# Shaping a minibinder against RlpA

The target was RlpA from Ignavibacteria, a probable endolytic peptidoglycan transglycosylase, and the sequence used may represent one domain of the protein. Its binding site spanned a helix, an adjoining surface of strands and several loops, including the segment near the C-terminus.

Target sequence: MLTGFSVENPKAKTDESSLKTKPAKDVKNAELVRKYSSILEFTLFKEAKVTWYGPGFHGRKSASGAIYDQEKLTCAHRSLPFGTLLRVTNKSNGKSVIVKVTDRGPVGRSLELDLSKAAARELDMLYAGVARVTIEKVKVNGFNTPILTVF

Starting binder, 69 residues: QMSLAEELEERADELIEAGDDPEIIDILRDWIIFLRIAAMNAPDEEEAERIEEIRERLAERLEYVEARQ

This is the structural model for those sequences.
Amino acid sequence: MLTGFSVENPKAKTDESSLKTKPAKDVKNAELVRKYSSILEFTLFKEAKVTWYGPGFHGRKSASGAIYDQEKLTCAHRSLPFGTLLRVTNKSNGKSVIVKVTDRGPVGRSLELDLSKAAARELDMLYAGVARVTIEKVKVNGFNTPILTVF
Amino acid sequence: QMSLAEELEERADELIEAGDDPEIIDILRDWIIFLRIAAMNAPDEEEAERIEEIRERLAERLEYVEARQ
């Protein structure tokens, strides 16, 4: 009974792309990725035109009962639940903002949202008054950390 | 007992110190958005301002990293 083995193959290695040990930083980064990836989900809601509140609305009571503060990141929508979080992206410049639905409107169907002044400023659309946008619903996913379950 | 802002700052510091690996940069982008949401839901204005300062630090880090690409 023979124990035979080993067939020699021609060398096929290319050289010094050698195996690399992971630096300690790369191990920490892999842990961070596992810990913090997928904290947000974005789901396409609509592509549409939006505008922003005109002057004179600051301080008025919105349909949700919240006081409209033009410096807060809020919007009006005809039917989305109050408290809904949206990411609004201006298609002309790629700028984005997160807003919370706090109010009803706009009237008519040509516009999907009335943005707060602060939100329109972040989209760089104050001067134009109207922008074409992508609107996404935002969900915050929980982790294994108690702090994130509050949202 | 740490406040919401203190816990978020600790995690943000981890991300800033992690460097510029592409996967970390993707997490930075999501965390900047998440911190805006967290500030919007903070229990009071002082906490919201602290969270917004953290978000600004991450936004500055992202700008720095992207300028080097």

All structures and effects on binding described here came from computational prediction, and none was measured. Each trial altered the best design so far, called the parent sequence, and was compared with it.

## Helix 1 and the edges of the site

In trial 1, the binder bearing E7R/R11K/I33D was predicted to perform like the parent sequence, which was retained. In helix 1, E7 had only grazed target I147, whereas R7 lay against target F143. K11 kept the contact that R11 had made with target Y36 and added a backbone hydrogen bond to it, but sat near the like charge of target K35. In helix 2, D33 still touched target I98 but no longer reached target L40. Gains and losses may have cancelled, although the separate effects were unresolved.

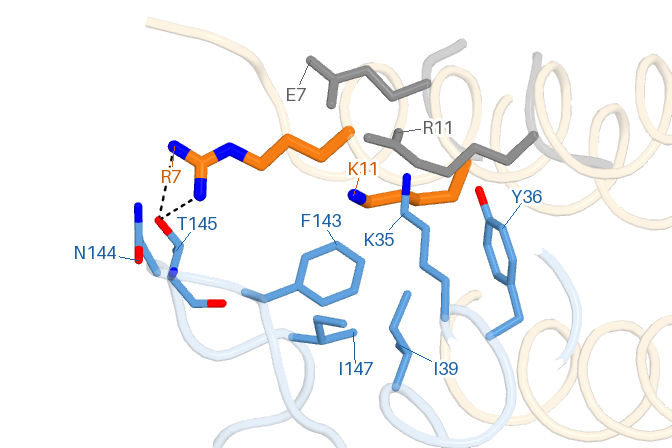
R11K and E7R are shown near target K35, Y36 and F143, with old side chains in gray, new ones in orange and target residues in blue. Each close-up shows one of several predicted models, with close polar atoms joined by dashes; a bond that most other predictions lack is treated as absent in the text.

According to the prediction for trial 2, I24S made the binder worse at holding the target, and it was discarded. I24, early in helix 2, had rested against target N29 and L32, but serine made no lasting contact. A small polar side chain probably could not cover this end of the target helix as isoleucine had.

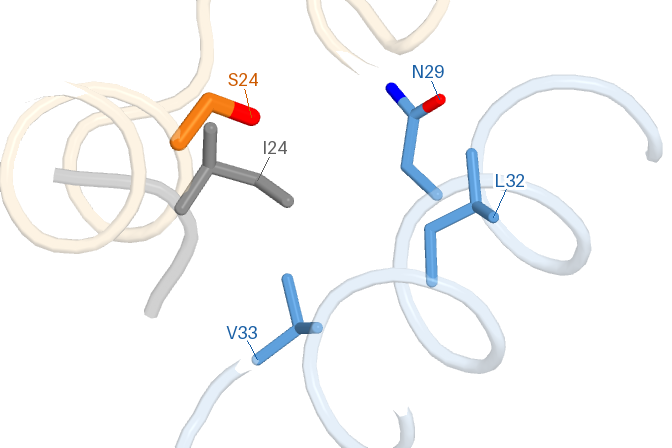
I24S is shown with target N29, L32 and V33.

The R36L change in trial 3 seemed not to matter for predicted binding and was not kept. R36, in helix 2, had touched target L73 and formed a salt bridge with target E122. Leucine gave up the bridge, kept L73 and reached target I98. The binder also shifted, rearranging the contacts of helix 1. New nonpolar contact may have compensated for the lost charge pair.

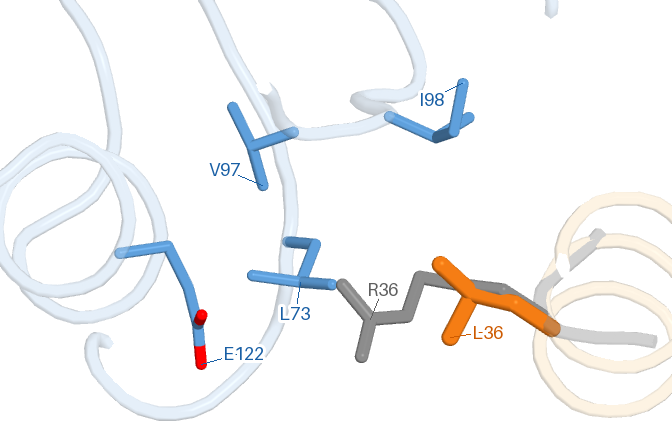
R36L is shown with target L73, I98 and E122.

Trial 4, E14A, was a probable impairment in the model and was rejected. From helix 1, E14 had leaned on target L32 and hydrogen-bonded to target Y36. Alanine scarcely reached L32 and had no side-chain acceptor for the tyrosine hydroxyl, which suggested that the polar interaction was worth preserving.

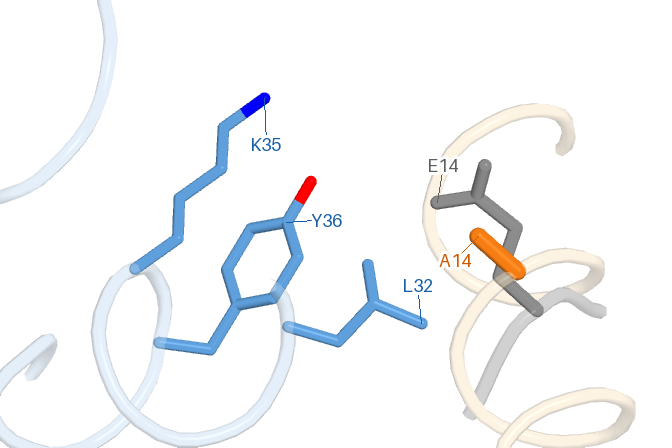
E14A is shown with target L32, K35 and Y36.

## Helix 2 against the target's strands

Given I33L in trial 5, the model expected greatly improved binding, and this design became the parent sequence. I33 had contacted target L40 and I98, whereas L33 lay against target S96 and I98. The binder shifted, and in helix 1, E7 gained contact with target F143 and a hydrogen bond to the backbone of target N144. Leucine branches farther from the backbone than isoleucine and generally suits helices better. The gain may therefore have come from a better seating of the whole binder, since the local exchange of contacts was modest.

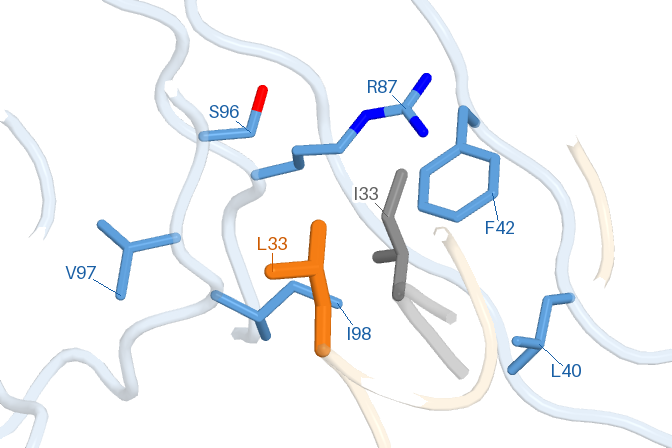
I33L is shown with target L40, S96, V97 and I98.

In trial 6, the binder bearing D30S/W31F/M40A underperformed the parent sequence in the prediction and was set aside. All three positions lay in helix 2. S30 stayed against target F42 and replaced the salt bridge from D30 to target R87 with a hydrogen bond. W31 had spread across target Y36, I39, L40 and F143, but the smaller phenylalanine only brushed L40. A40 lost the contacts of methionine with target K72 and L73. The reduced nonpolar coverage was a plausible cause, but this trial alone could not assign it to a position.

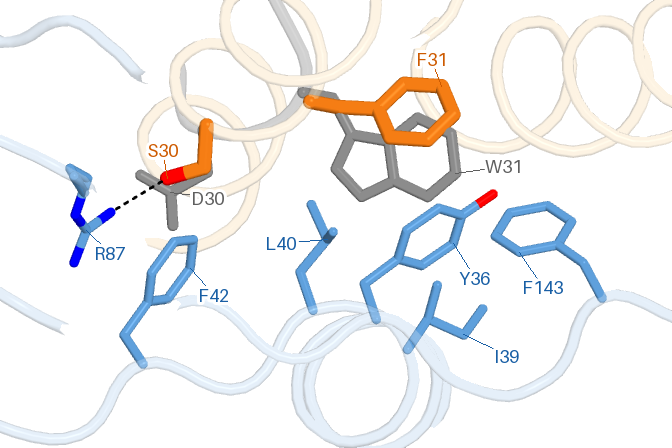
D30S and W31F are shown with target Y36, I39, L40, F42, R87 and F143.

According to the prediction for trial 7, D30S alone made the binder better at holding the target, and it was carried forward with I33L. Serine remained against target F42, with no salt bridge to target R87. Elsewhere, binder I24 gained contact with target L32 and binder I27 with target S37, while helix 1 lost some loop contacts. A small neutral residue may have been easier to bury beside an aromatic ring than a carboxylate. The result also pointed to W31F, M40A or both as the source of the loss in trial 6.

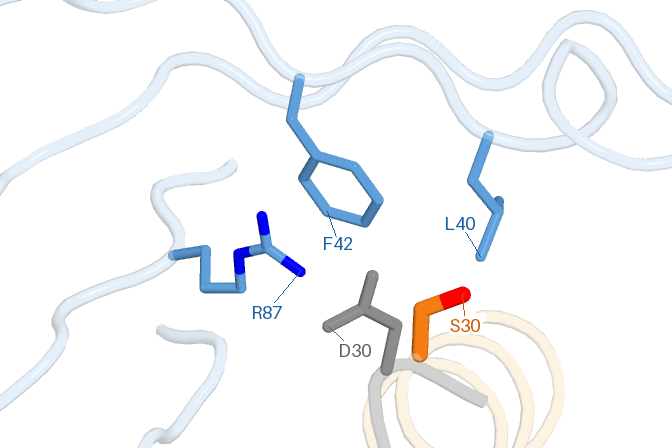
D30S is shown with target L40, F42 and R87.

## Contacts along both helices

The combination L15P/E23N/M40S in trial 8 seemed to hurt predicted binding severely and was dropped. Binder L15 had covered target L32 and Y36, and binder E23 had touched target V33, but neither replacement held a steady contact. S40 exchanged the contacts of methionine with target K72 and L73 for a backbone hydrogen bond to K72. The binder shifted, and its E14 lost hold of target L32 and Y36. Proline lacks the amide hydrogen needed within a helix and may have distorted helix 1, although its effect was not isolated.

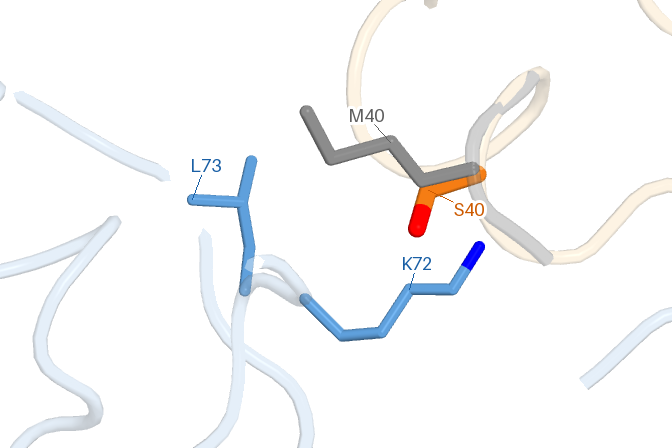
M40S is shown with target K72 and L73, with the old binder laid onto the new pose.

In trial 9, I27K was modelled as a probable impairment, so the parent sequence stood. I27, in helix 2, had fitted against target V33, Y36 and S37. Lysine touched and hydrogen-bonded to S37 but left the valine and tyrosine. The new bond apparently did not repay the cost of placing a charged, flexible side chain on this largely nonpolar patch.

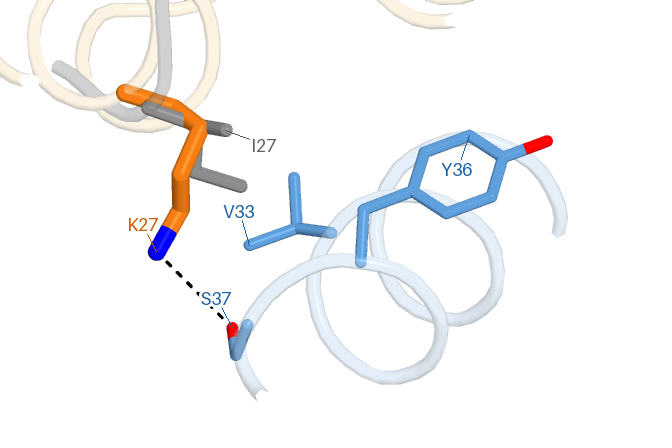
I27K is shown with target V33, Y36 and S37.

Given L8I/R11E/I37V in trial 10, the model expected greatly diminished binding, and the changes were abandoned. In helix 1, L8 had touched target F143, and R11 had lain against target Y36 and F143. Neither I8 nor E11 kept a stable contact, so relieving the like-charge pairing of R11 with target K35 brought no evident benefit. In helix 2, V37 met target L40 instead of the L73, I98 and F151 reached by isoleucine. The binder had adopted a different pose altogether, and no single change could be blamed.

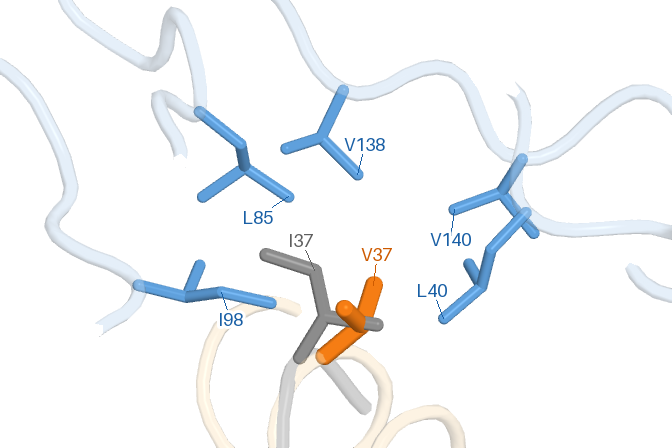
I37V is shown with target L40, L85, I98 and V140, with the old binder laid onto the new pose.

In trial 11, the binder bearing I27L/I37F/A42V was predicted to outperform the parent sequence and replaced it. L27 kept target Y36 but gave up target V33 and S37. F37 retained the contacts of isoleucine with target L73, I98 and F151, and extended to target L85, V99 and K100. In the loop after helix 2, V42 reached target F151, where alanine had made no steady contact. Binder N41 also gained a hydrogen bond to the backbone of target L73. Fuller coverage of the strand surface and its border was a likely explanation, though the contributions were not separated here.

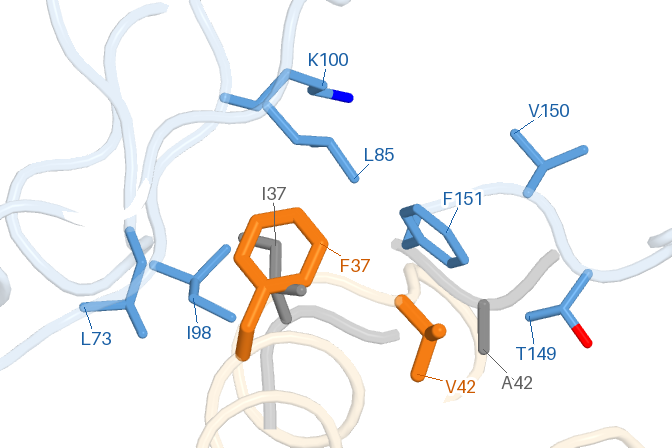
I37F and A42V are shown with target L73, L85, I98, K100 and F151.

## The face around target Y36 and F143

According to the prediction for trial 12, E7K made the binder no better or worse at holding the target, and it was not adopted. Lysine lay against target F143 just as glutamate had. The contact probably relied on the hydrocarbon portion of the side chain, with little regard for the charge at its tip.

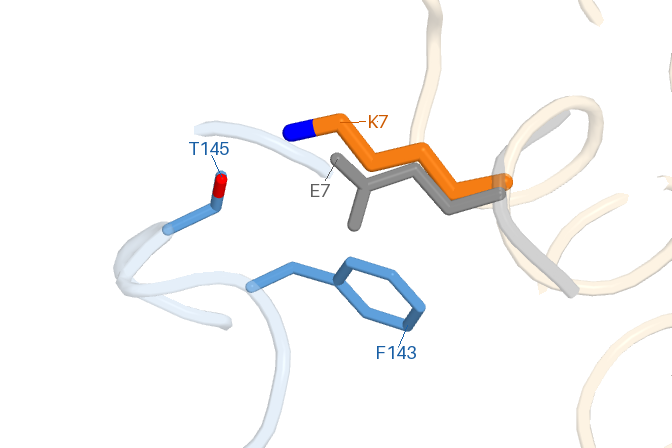
E7K is shown with target F143 and T145.

The E14D change in trial 13 seemed not to matter for predicted binding, and E14 was retained. Aspartate lost contact with target L32 but preserved the salt bridge to target K35, along with the hydrogen bond and contact to target Y36. Taken with E14A, this suggested that the carboxylate mattered more than the length of the side chain.

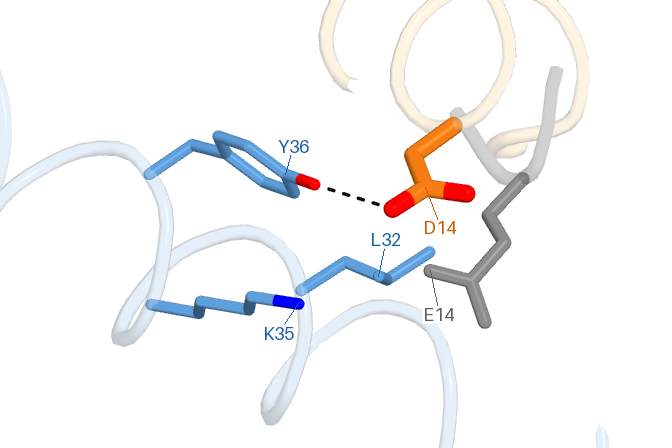
E14D is shown with target L32, K35 and Y36.

Trial 14, L27V, was a probable wash in the model and left the parent sequence in place. Valine touched target S37 instead of target Y36, and binder W31 gained contact with target I39. Since valine also left Y36, loss of that contact was unlikely by itself to explain the earlier result with lysine. A compact aliphatic side chain appeared sufficient.

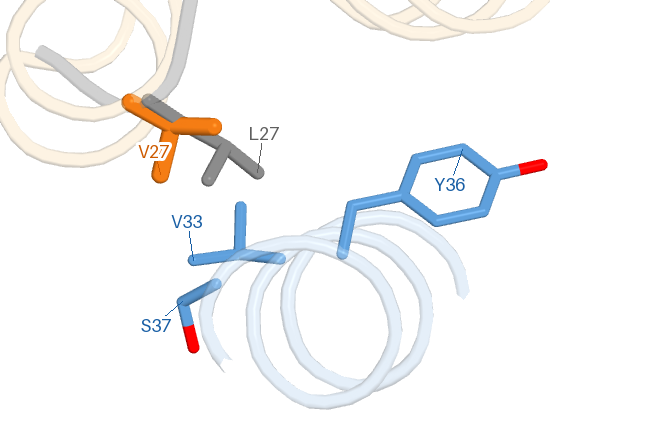
L27V is shown with target V33, Y36 and S37.

Given L27F in trial 15, the model expected diminished binding, and leucine stayed. Phenylalanine kept target Y36 and added target V33 and S37, so the contacts did not explain the decline. The rigid ring may have fitted less comfortably against the target helix than the smaller aliphatic residues.

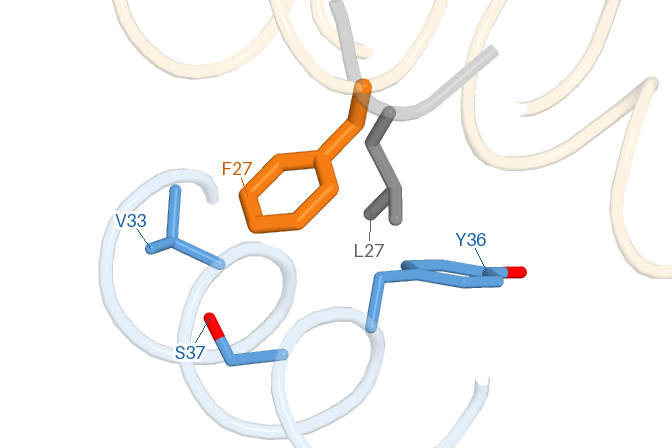
L27F is shown with target V33, Y36 and S37.

## The strand surface and the bordering loops

In trial 16, the binder bearing the reversion F37I underperformed the parent sequence in the prediction, so F37 remained. Isoleucine still contacted target L73, I98, V99, K100 and F151, but no longer reached target L85. Binder L33 also lost contact with target V97. This single change supported a contribution from F37 to the gain in trial 11, probably because the larger ring filled the hydrophobic site more completely.

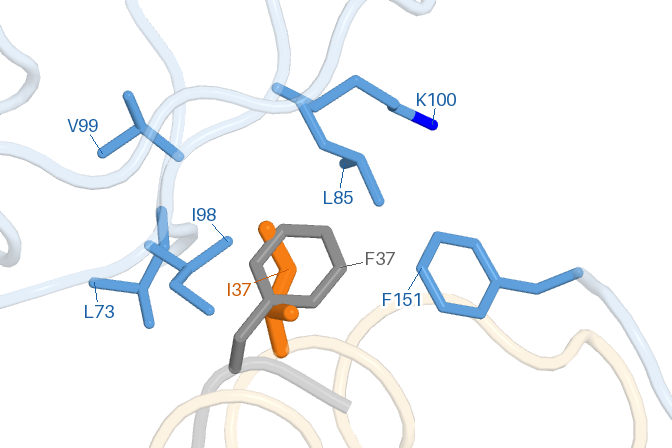
F37I is shown with target L73, L85, I98, V99, K100 and F151.

According to the prediction for trial 17, F34L left the binder's hold on the target about the same, and it was not taken up. F34, in helix 2, had contacted target L40, I98, V140 and F151, whereas leucine kept only L40 and V140. A nonpolar side chain covering those two residues appeared to be enough.

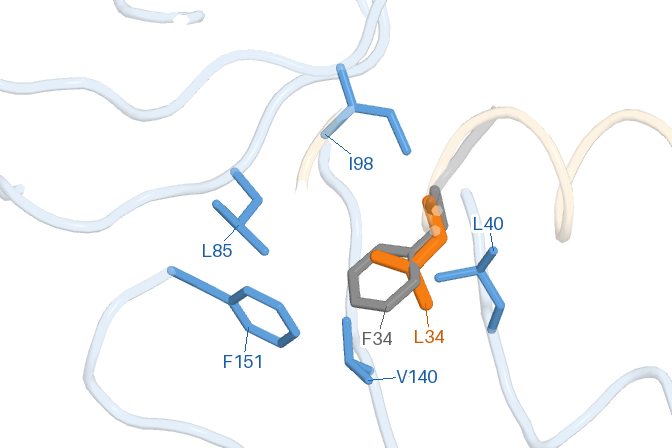
F34L is shown with target L40, I98, V140 and F151.

The M40Y change in trial 18 seemed to make little difference to predicted binding, and methionine was kept. Tyrosine preserved the contact with target L73, reached target A118, and formed a hydrogen bond to target E122 and a backbone hydrogen bond to target K72. These additions brought no clear advantage, perhaps because polar groups at the edge of an interface can bond equally well to water.

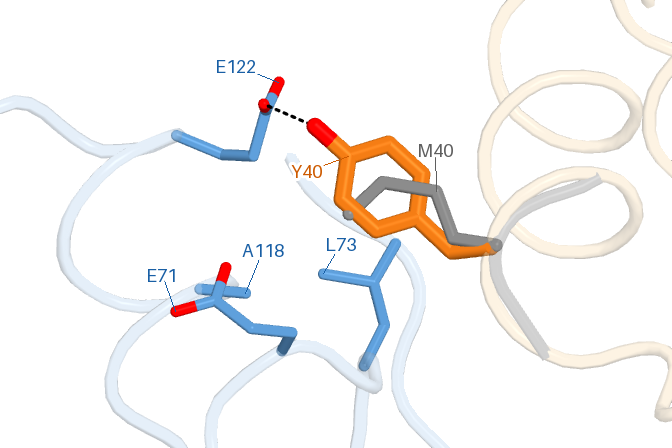
M40Y is shown with target E71, L73, A118 and E122.

In trial 19, E7D was modelled as a probable wash and was not carried forward. The shorter acid still rested against target F143, and binder L8 gained contact with target I39. Together with E7K, this indicated that position 7 tolerated either charge and some variation in length.

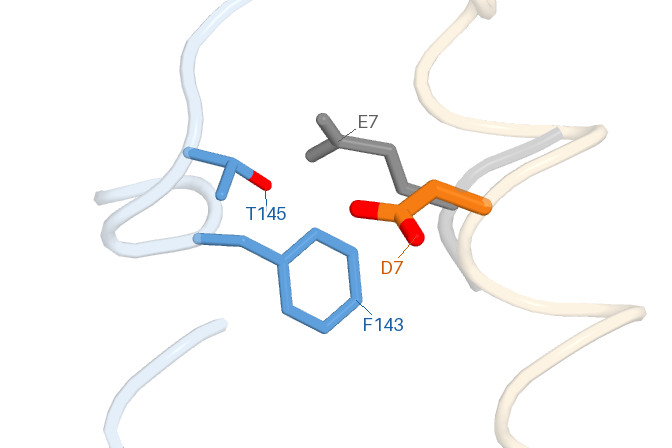
E7D is shown with target F143 and T145.

## The complete interface

The best design overall came from trial 11 and carried I27L/D30S/I33L/I37F/A42V. It was predicted to bind far better than the starting binder, and its interface was modelled with confidence.

Final binder: QMSLAEELEERADELIEAGDDPEIIDLLRSWILFLRFAAMNVPDEEEAERIEEIRERLAERLEYVEARQ

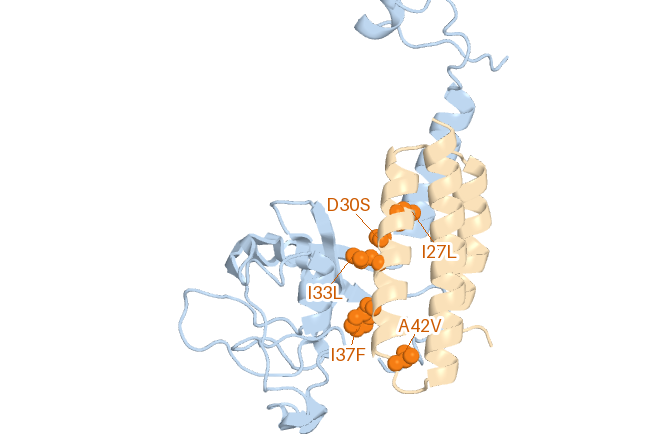
The whole final complex is shown with the target in pale blue, the binder in pale orange and the side chains that differ from the start as orange spheres.

The predictions favored a binder whose second helix laid nonpolar side chains across the target's strands. The clearest preferences were leucine at binder position 33, beside target S96 and I98, and phenylalanine at 37, reaching target L85 between L73 and F151. Position 34 accepted phenylalanine or leucine, and position 30 favored serine over aspartate beside target F42. V42 added contact with target F151, but its own contribution was never isolated.

Along the target helix, the predictions favored isoleucine over serine at binder position 24, a compact aliphatic residue at 27, and an acid at 14 to meet target K35 and Y36. Binder L8, R11, L15 and W31 covered the surface around target Y36 and F143, and M40 covered target L73. Designs that lost those contacts fared worse in the model, though always with several changes at once. Positions 7 and 36 tolerated the replacements tried, as position 40 did tyrosine.

The predictions argued against lysine or phenylalanine at binder position 27, removal of the carboxylate at 14 and a return to isoleucine at 37, and less conclusively against proline within helix 1. Added contacts or hydrogen bonds did not reliably raise predicted binding, and the gains appeared to come from side chains whose size and shape suited the target's nonpolar surface.